Designing a small binder for an Enterococcus acetyltransferase

The target is an acetyltransferase from Enterococcus. Its binding site combines a helical face with neighbouring loops and strands, and the binder is a 66-residue helical miniprotein with a looping tail.

Target sequence: MEIKFLQKDQPNWLTYADQIASVDWKAAAFVANKMRQRSYNDWEGVFVAVAHNQLAGFCTIVKEDIVPLQVAPFIATVYVAPSYRGNHLGQQLVSAAERRLHQIGFDTYYIVTQLTGLYEKLGYQQIETATDRFGRRMRILEKNEEFC

Starting binder: SLKKELNDLMKELYSKEEKIGDSYFKEYVAKNFKPDEMNEEELKIAIEFVKSILNMFEDKDQDSFV

Modelled complex:
């Protein structure tokens, strides 16, 4: 299993957009179309997990997610393919995103979700709720990196 | 035609956003997509983008994982 970070100027960007578009999840199609529009900025991008030349999962790091909230950055659109679930791949994707964001200079990370319990195990805490751009009530989670 | 298809999808998007009192995607699409000035490749990309937004409204999908 290899986790790679992709940015809009890389030669395989659109090939991965096609793979992301093919998974059975409507949010994946949304991400794939953002990739095709090249609407990500210079530090934003997509983490992909690849096994046996197949897309096993992905997530994104973005300045703006689907809520009208003036915070950044977000770790968004975390996906694990059904056959790869139960192997902590989602946690690995989020951890890779956190390490990249920390390297960029961010100390605080945000996640928008309706799930409970999952991200709390990764050190996230709910700071509020919000209605997203699709009318859904979403939980806004925050994680602060601790420095020694 | 691709122009007609995109215009029809944009109208559907405007209707869905008005029902929830938001204009975020409407403003984005109106600013960035001009069907009469777009070539075939641009129209196809825009059509798929608006379709993906509309799909997000229909089922109110939840995060998928893990």
């Amino acid at each position: 299993m290899e986790i790679k970070f992709l940015q809009k100027d890389q030669p395989n960007w659109l090939t991965y957009a096609d793979q992301i578009a093919s998974v059975d999840w409507k949010a994946a199609a949304f991400v794939a179309n953002k990739m095709r529009q090249r609407s990500y900025n210079d530090w934003e991008g997509v983490f992909v997990a690849v096994a046996h030349n197949q897309l096993a999962g992905f997530c994104t790091i973005v300045k703006e997610d689907i809520v009208p909230l003036q915070v950044a950055p977000f770790i968004a659109t975390v996906y694990v393919a059904p056959s790869y679930r139960g192997n902590h791949l989602g946690q690995q994707l989020v951890s890779a995103a956190e390490r990249r964001l920390h390297q960029i200079g961010f100390d605080t990370y945000y996640i928008v979700t309706q799930l409970t319990g999952l991200y709390e195990k990764l050190g996230y805490q709910q700071i509020e709720t919000a209605t997203d751009r699709f009318g859904r009530r979403m939980r806004i989670l925050e994680k602060n990196e601790e420095f020694c | 035609s691709l122009k007609k298809e995109l215009n029809d999808l944009m109208k559907e998007l405007y209707s869905k956003e008005e029902k929830i009192g938001d204009s975020y995607f409407k403003e984005y699409v109106a600013k960035n997509f001009k069907p009469d000035e777009m070539n075939e490749e641009e129209l196809k990309i825009a059509i798929e983008f608006v379709k993906s937004i509309l799909n997000m409204f229909e089922d109110k999908d939840q995060d998928s994982f893990v």

All structures and outcomes here are model predictions, untested by experiment. Each mutant is made from the current lead, the best design so far, and compared with it. Mutations are always in the binder.

Q: Asn55, in the binder's third helix, rests against target Lys26. Is alanine in place of Asn55 a predicted downgrade?

A: No, an upgrade, and it becomes the current lead. Alanine keeps the Lys26 contact, and its preference for helices may steady this segment.

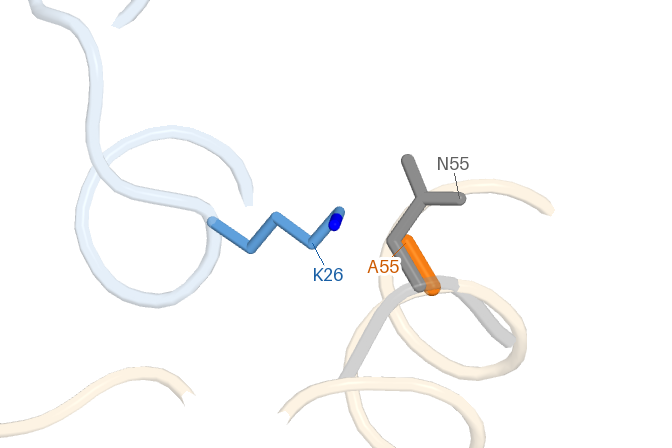
Alanine in place of Asn55 beside target Lys26, with the old side chain gray, the new one orange and the target blue. Throughout, dashed lines are the polar contacts of just the one model drawn; a bond that most other predictions lack is treated as absent in the text.

Q: Binder Asp22, in a loop, forms a salt bridge with target Arg133. Tyr24, in the second helix, touches Arg133 and hydrogen-bonds to target Glu64. Do proline in place of Asp22 and tryptophan in place of Tyr24 sacrifice predicted binding strength?

A: Yes, so the lead stands. Tryptophan keeps the hydrogen bond but packs less against Glu64, while proline loses the salt bridge. Either could be responsible.

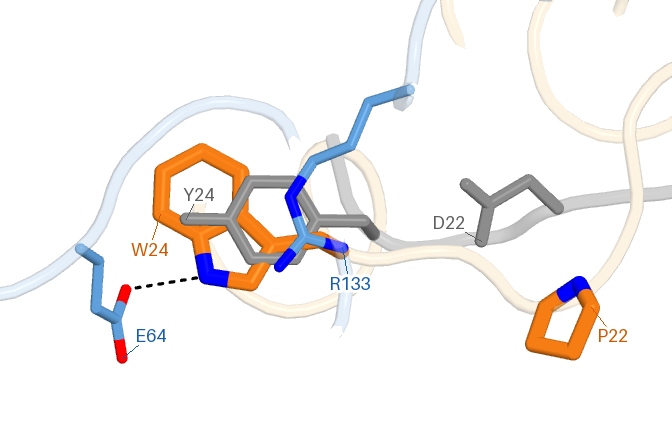
Proline in place of Asp22 and tryptophan in place of Tyr24, with target Glu64 and Arg133.

Q: Binder Phe49, in the third helix, covers target Phe30, Asn33, Lys34 and Gln37. In the tail, Asp59 touches target Lys26 and Asp61 touches target Trp25. Which way does predicted affinity move with threonine in place of Phe49, tryptophan in place of Asp59 and histidine in place of Asp61?

A: Downward, and the mutant is dropped. Threonine hydrogen-bonds to Gln37 but no longer reaches Phe30 or Lys34, a plausible cost. Tryptophan adds a Trp25 contact, and histidine only grazes target Gln114.

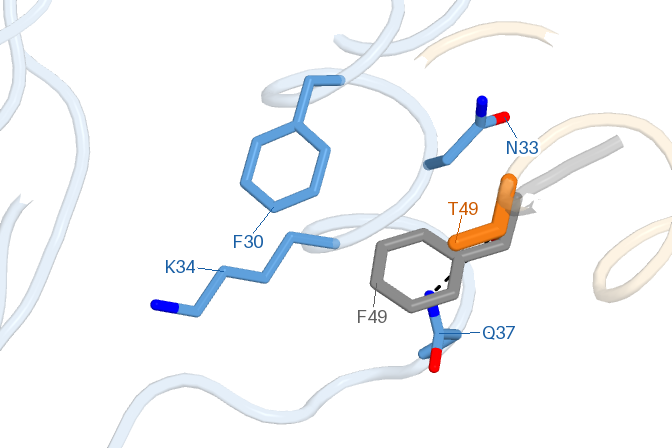
Threonine in place of Phe49, with target Phe30, Asn33, Lys34 and Gln37.

Q: Binder Tyr24 offers its hydroxyl to target Glu64. What is the computed verdict on phenylalanine in place of Tyr24?

A: Unfavorable: weaker predicted binding, so tyrosine stays. The ring still lies against target Glu64 and Arg133, suggesting that the lost hydrogen bond helps in this lead.

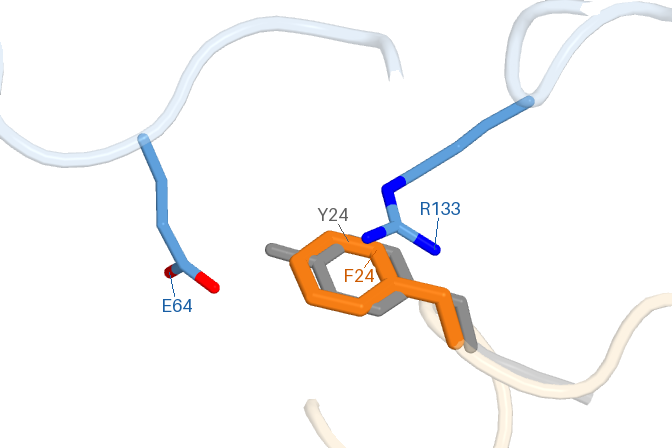
Phenylalanine in place of Tyr24, with target Glu64 and Arg133.

Q: Binder Asp61 touches target Trp25, and the backbone of Gln62 hydrogen-bonds to it. What should we expect asparagine in place of Asp61 and proline in place of Gln62 to do to binding?

A: Probably strengthen it, and both are kept. Asparagine only brushes Trp25, but proline settles against target Gln114, Arg136 and Met138. Its ring may also stiffen the tail, though neither mutation is tried alone.

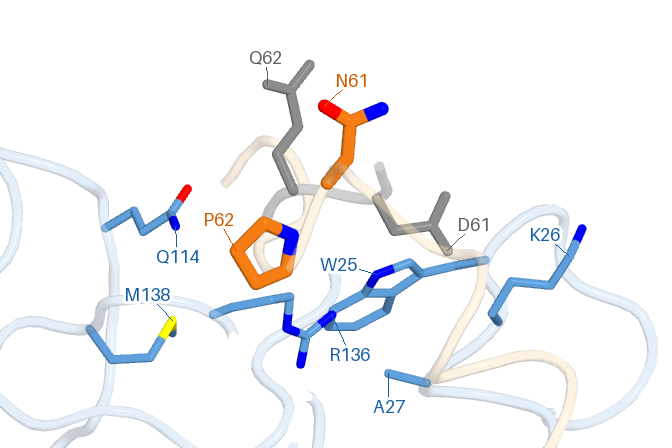
Asparagine in place of Asp61 and proline in place of Gln62, with target Trp25, Gln114, Arg136 and Met138.

Q: Binder Ile20, in the first helix, touches target Phe134, while Phe49 covers the target's helical face. In what direction, if any, do valine in place of Ile20 and tyrosine in place of Phe49 move predicted binding?

A: Upward, giving a new lead. Valine makes little contact, and tyrosine lies on target Asn33, Lys34 and Gln37 but leaves Phe30. A hydroxyl-bearing ring may suit these polar neighbours.

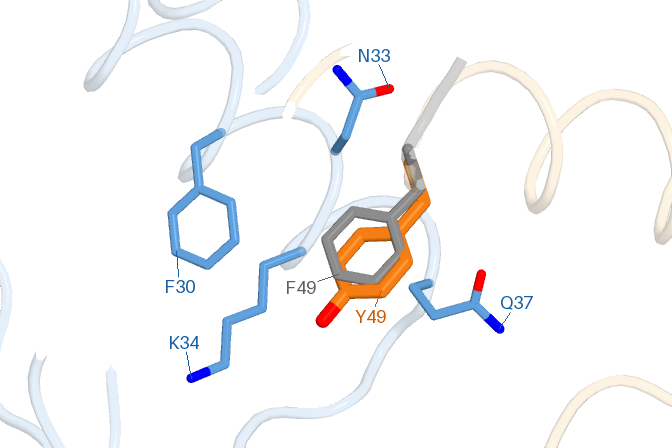
Tyrosine in place of Phe49, with target Phe30, Asn33, Lys34 and Gln37.

Q: In the binder's third helix, Ile53 touches target Phe30 and Ala55 touches target Lys26. Is the mutant with glutamine in place of Ile53 and asparagine in place of Ala55 a predicted downgrade?

A: Yes, a large one, and it is discarded. Glutamine puts a polar group against hydrophobic Phe30, and asparagine undoes an earlier gain while scarcely reaching Lys26. Binder Asp22 also loses its salt bridge.

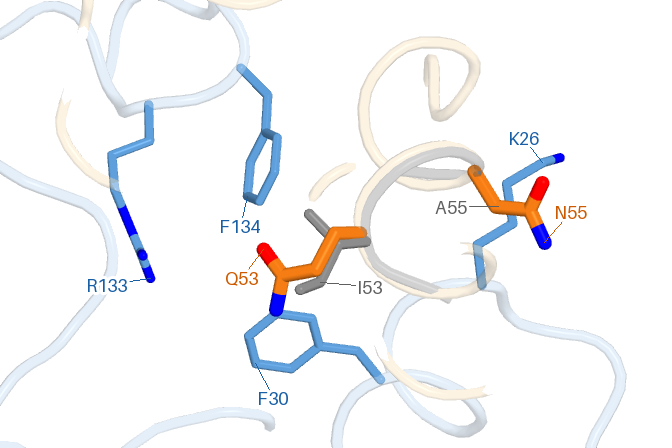
Glutamine in place of Ile53 and asparagine in place of Ala55, with target Lys26 and Phe30.

Q: Binder Phe33, in a loop, touches target Gln37. Met56, in the third helix, contacts target Lys26, Ala27, Phe30 and Phe134. Do methionine in place of Phe33 and leucine in place of Met56 sacrifice predicted strength?

A: No, it improves, and both carry forward. Methionine hardly touches Gln37, while leucine keeps the same partners and binder Tyr49 regains Phe30. Leucine, being less flexible, may fill this hydrophobic spot more economically.

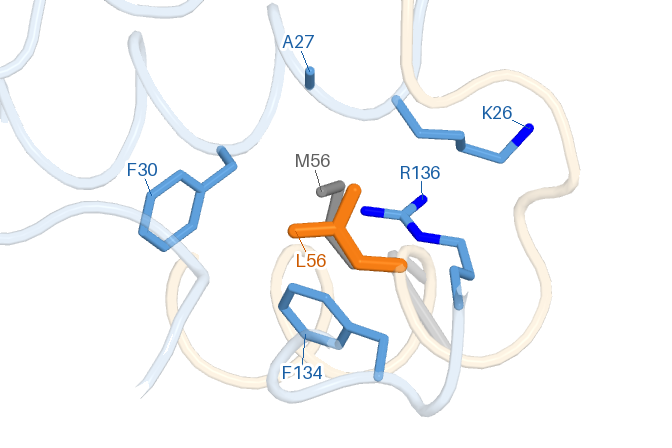
Leucine in place of Met56, with target Lys26, Ala27, Phe30 and Phe134.

Q: Binder Ser52, in the third helix, sits against target Ala29, Phe30 and Asn33, and the backbone of Asn61 hydrogen-bonds to target Trp25. Which way does predicted affinity move with tyrosine in place of Ser52 and histidine in place of Asn61?

A: Sharply downward, so the lead stands. The mutant has no reliably predicted placement, so its contacts are unknown. Tyrosine may be too bulky where the helices meet.

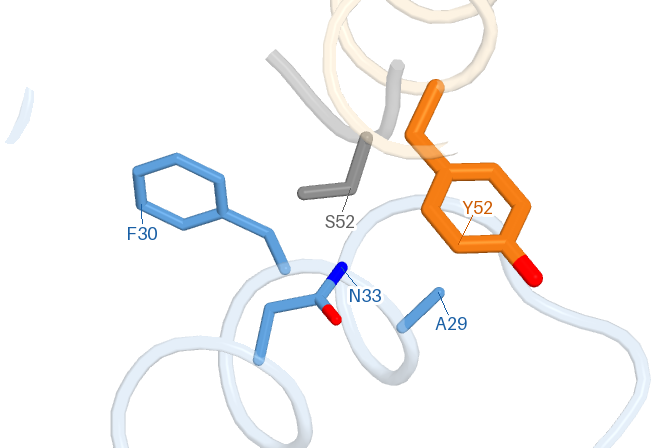
Tyrosine in place of Ser52, with target Ala29, Phe30 and Asn33.

Q: Binder Tyr24 meets target Glu64 and Arg133. In the tail, Asp63 hydrogen-bonds to target Thr113 and the Gln114 backbone, and touches Leu115. What is the computed verdict on lysine in place of Tyr24 and glutamine in place of Asp63?

A: Indifferent: no real change, and the lead stays. Lysine forms a salt bridge with Glu64, while glutamine loses the aspartate's contacts. A gain may be offsetting a loss.

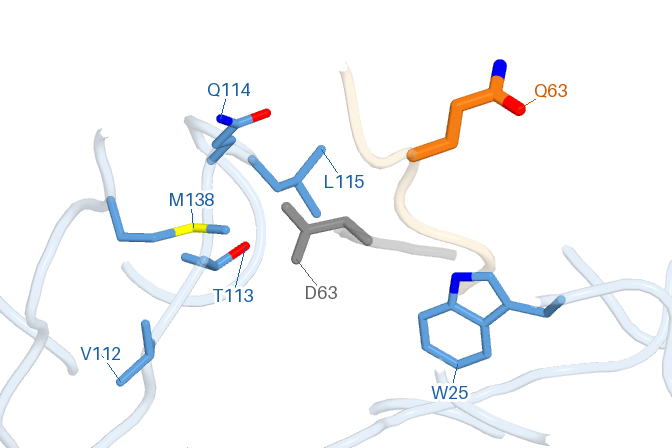
Glutamine in place of Asp63, with target Trp25, Thr113, Gln114 and Leu115.

Q: Binder Asp59 touches target Lys26 and forms a salt bridge with Arg136, while Asp63 holds target Thr113 and Gln114. What should we expect from asparagine in place of Asp59 and glutamate in place of Asp63?

A: Probably much weaker binding, so neither is kept. Neutral asparagine retains a backbone hydrogen bond to Arg136 but loses the salt bridge. Glutamate loses the hydrogen bonds despite keeping its charge, perhaps because it is too long.

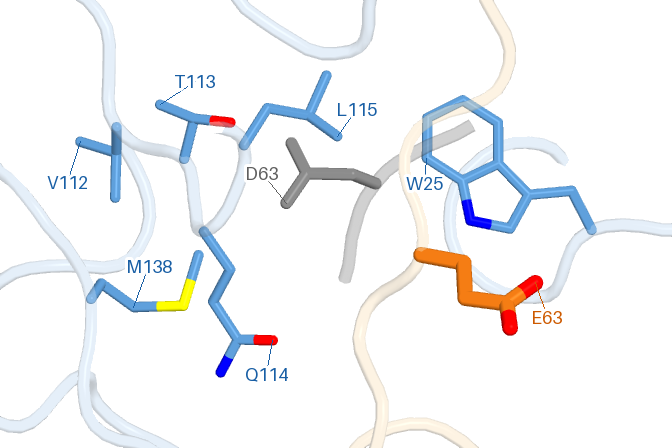
Glutamate in place of Asp63, with target Trp25, Thr113, Gln114 and Leu115.

Q: Binder Tyr24 hydrogen-bonds to target Glu64, and Phe65, in the tail, touches target Arg85 and bonds to it through the backbone. In what direction, if any, do phenylalanine in place of Tyr24 and asparagine in place of Phe65 move predicted binding?

A: It stays put, as does the lead. Asparagine preserves the Arg85 contacts, and the Glu64 hydrogen bond disappears. The contacts do not explain why that loss is tolerated this time.

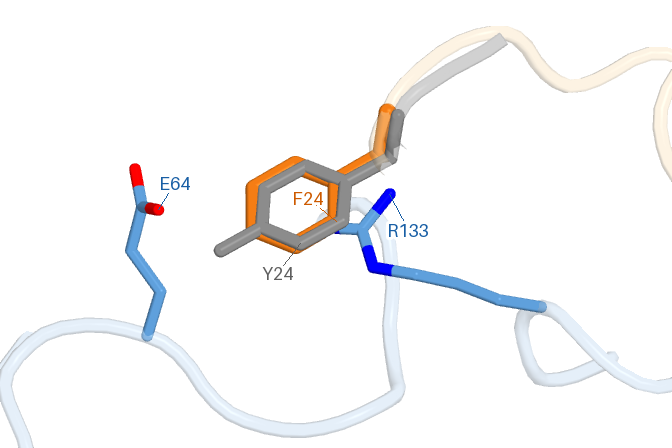
Phenylalanine in place of Tyr24, with target Glu64 and Arg133.

Q: At the tail's end, binder Ser64 touches target Trp25 and Tyr79, and Val66 touches target Val78, Val80 and Leu118. Are isoleucine in place of Ser64 and glutamine in place of Val66 a predicted downgrade?

A: Yes, and they are dropped. Isoleucine keeps serine's partners, but glutamine leaves the hydrophobic patch and binder Phe65 loses target Arg85. The rearranged tail may fit less well, though neither mutation can be singled out.

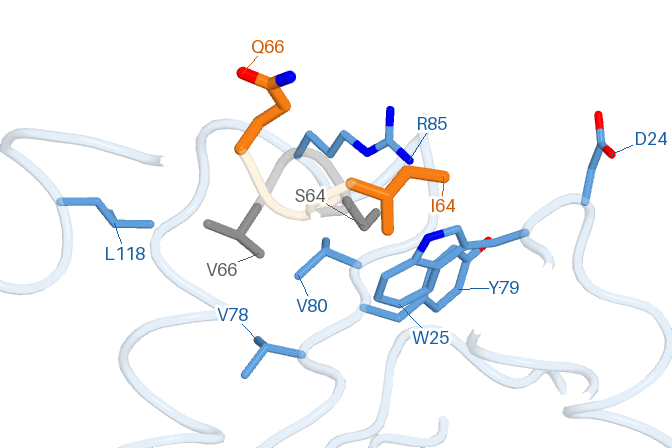
Isoleucine in place of Ser64 and glutamine in place of Val66, with target Trp25, Val78, Tyr79, Val80 and Leu118.

Q: In the binder's third helix, Glu48 grazes target Asn33 and Phe57 rests on target Phe134. Do leucine in place of Glu48 and leucine in place of Phe57 sacrifice predicted strength?

A: Yes, a great deal, so the lead stands. Leu48 gains a backbone hydrogen bond to Asn33, and Leu57 still touches Phe134. Losing the ring-to-ring contact may hurt, and binder Asp59 also loses its backbone bond to target Arg136.

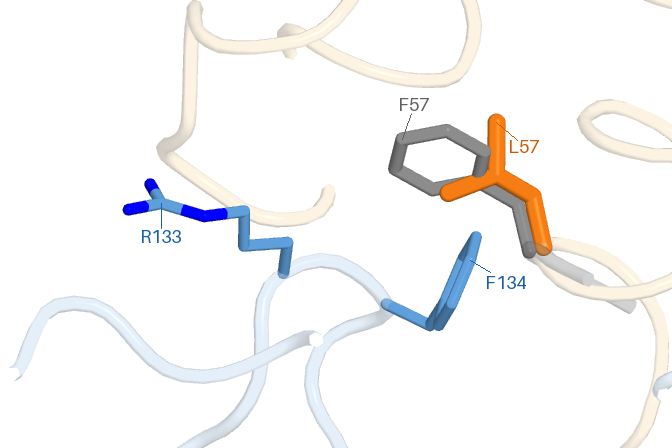
Leucine in place of Phe57, with target Arg133 and Phe134.

Q: Binder Asp63 contacts target Thr113, Gln114 and Leu115. Which way does predicted affinity move with glycine in place of Asp63?

A: Downward, so aspartate stays. Glycine only brushes Gln114, and binder Asn61 and Ser64 let go of target Trp25 as Phe65 moves onto it. The aspartate's hydrogen bonds probably help position the tail.

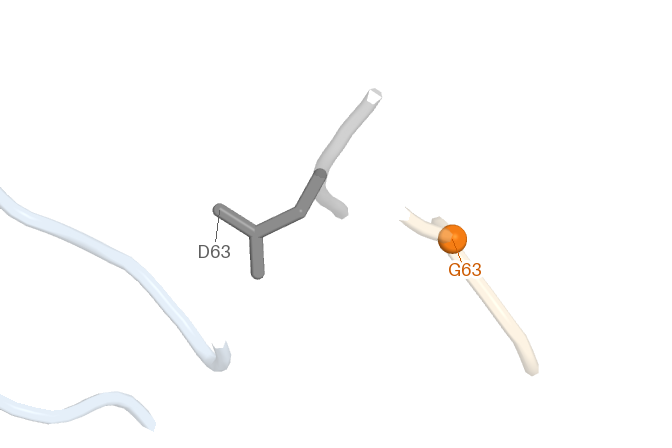
Glycine in place of Asp63, with the old binder laid onto the new pose and no target residue near enough to draw.

Q: Binder Tyr24 meets target Glu64 and Arg133, and Pro62 lies against target Gln114, Arg136 and Met138. What is the computed verdict on serine in place of Tyr24 and phenylalanine in place of Pro62?

A: Unfavorable: much weaker predicted binding, and the mutant is set aside. Serine hydrogen-bonds to Arg133 but no longer reaches Glu64. Phenylalanine trades Gln114 for target Ile66 and may disturb the tail, where binder Asp59 loses its salt bridge.

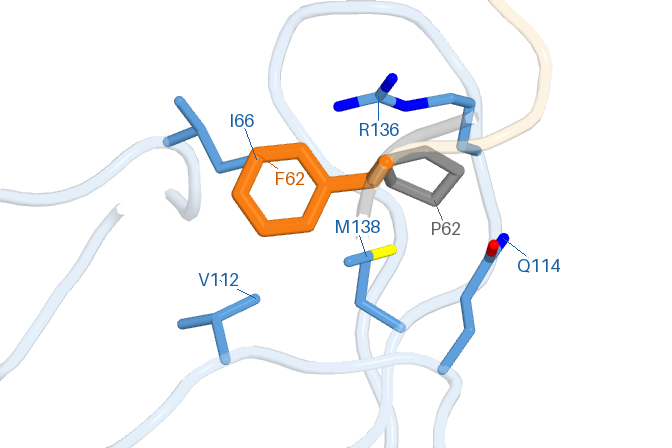
Phenylalanine in place of Pro62, with target Ile66, Gln114, Arg136 and Met138.

Q: Binder Glu17, in the first helix, has no lasting target contact. Phe25, in the second, touches target Phe30, Arg133 and Phe134, and Val66 sits on target Val78, Val80 and Leu118. What should we expect from glutamine in place of Glu17, tyrosine in place of Phe25 and glutamine in place of Val66?

A: Probably stronger binding, and all three are kept. Gln17 hydrogen-bonds to the Arg133 backbone, and tyrosine keeps the ring's partners. Gln66 again leaves the hydrophobic patch, but binder Phe65 now covers it and Ser64 bonds to the Val78 backbone, which may compensate.

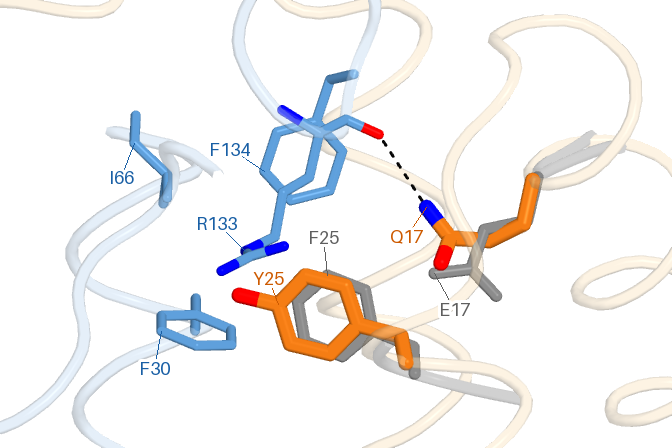
Glutamine in place of Glu17 and tyrosine in place of Phe25, with target Phe30, Arg133 and Phe134.

This mutant is the best design overall, with a confidently modelled interface and far stronger predicted binding than the start.

Final binder: SLKKELNDLMKELYSKQEKVGDSYYKEYVAKNMKPDEMNEEELKIAIEYVKSILALFEDKNPDSFQ

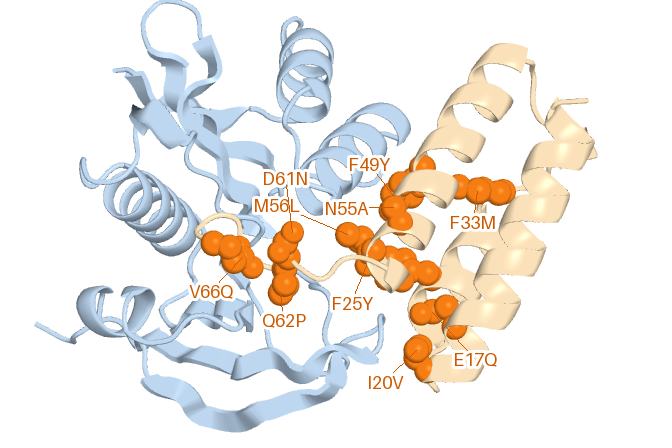
The final complex, with the target pale blue, the binder pale orange and side chains that differ from the start as orange spheres.

The predictions favor a hydrophobic centre over target Phe30 and Phe134, supplied by binder Tyr25, Ile53, Leu56 and Phe57. Along the target's helical face, they favor an aromatic ring at binder position 49 and small side chains at 52 and 55. At the edges, binder Asp22 and Asp59 pair with target Arg133 and Arg136, and position 24 generally prefers a side chain that can bond to target Glu64. The tail fares best with Pro62, the short hydrogen-bonding Asp63, and a hydrophobic group on target Val78, Val80 and Leu118.

Because most mutations come in groups, the cautions are tentative: avoid bulk at binder position 52, polarity at 53, smaller replacements for the rings at 49 and 57, and loss of the arginine salt bridges.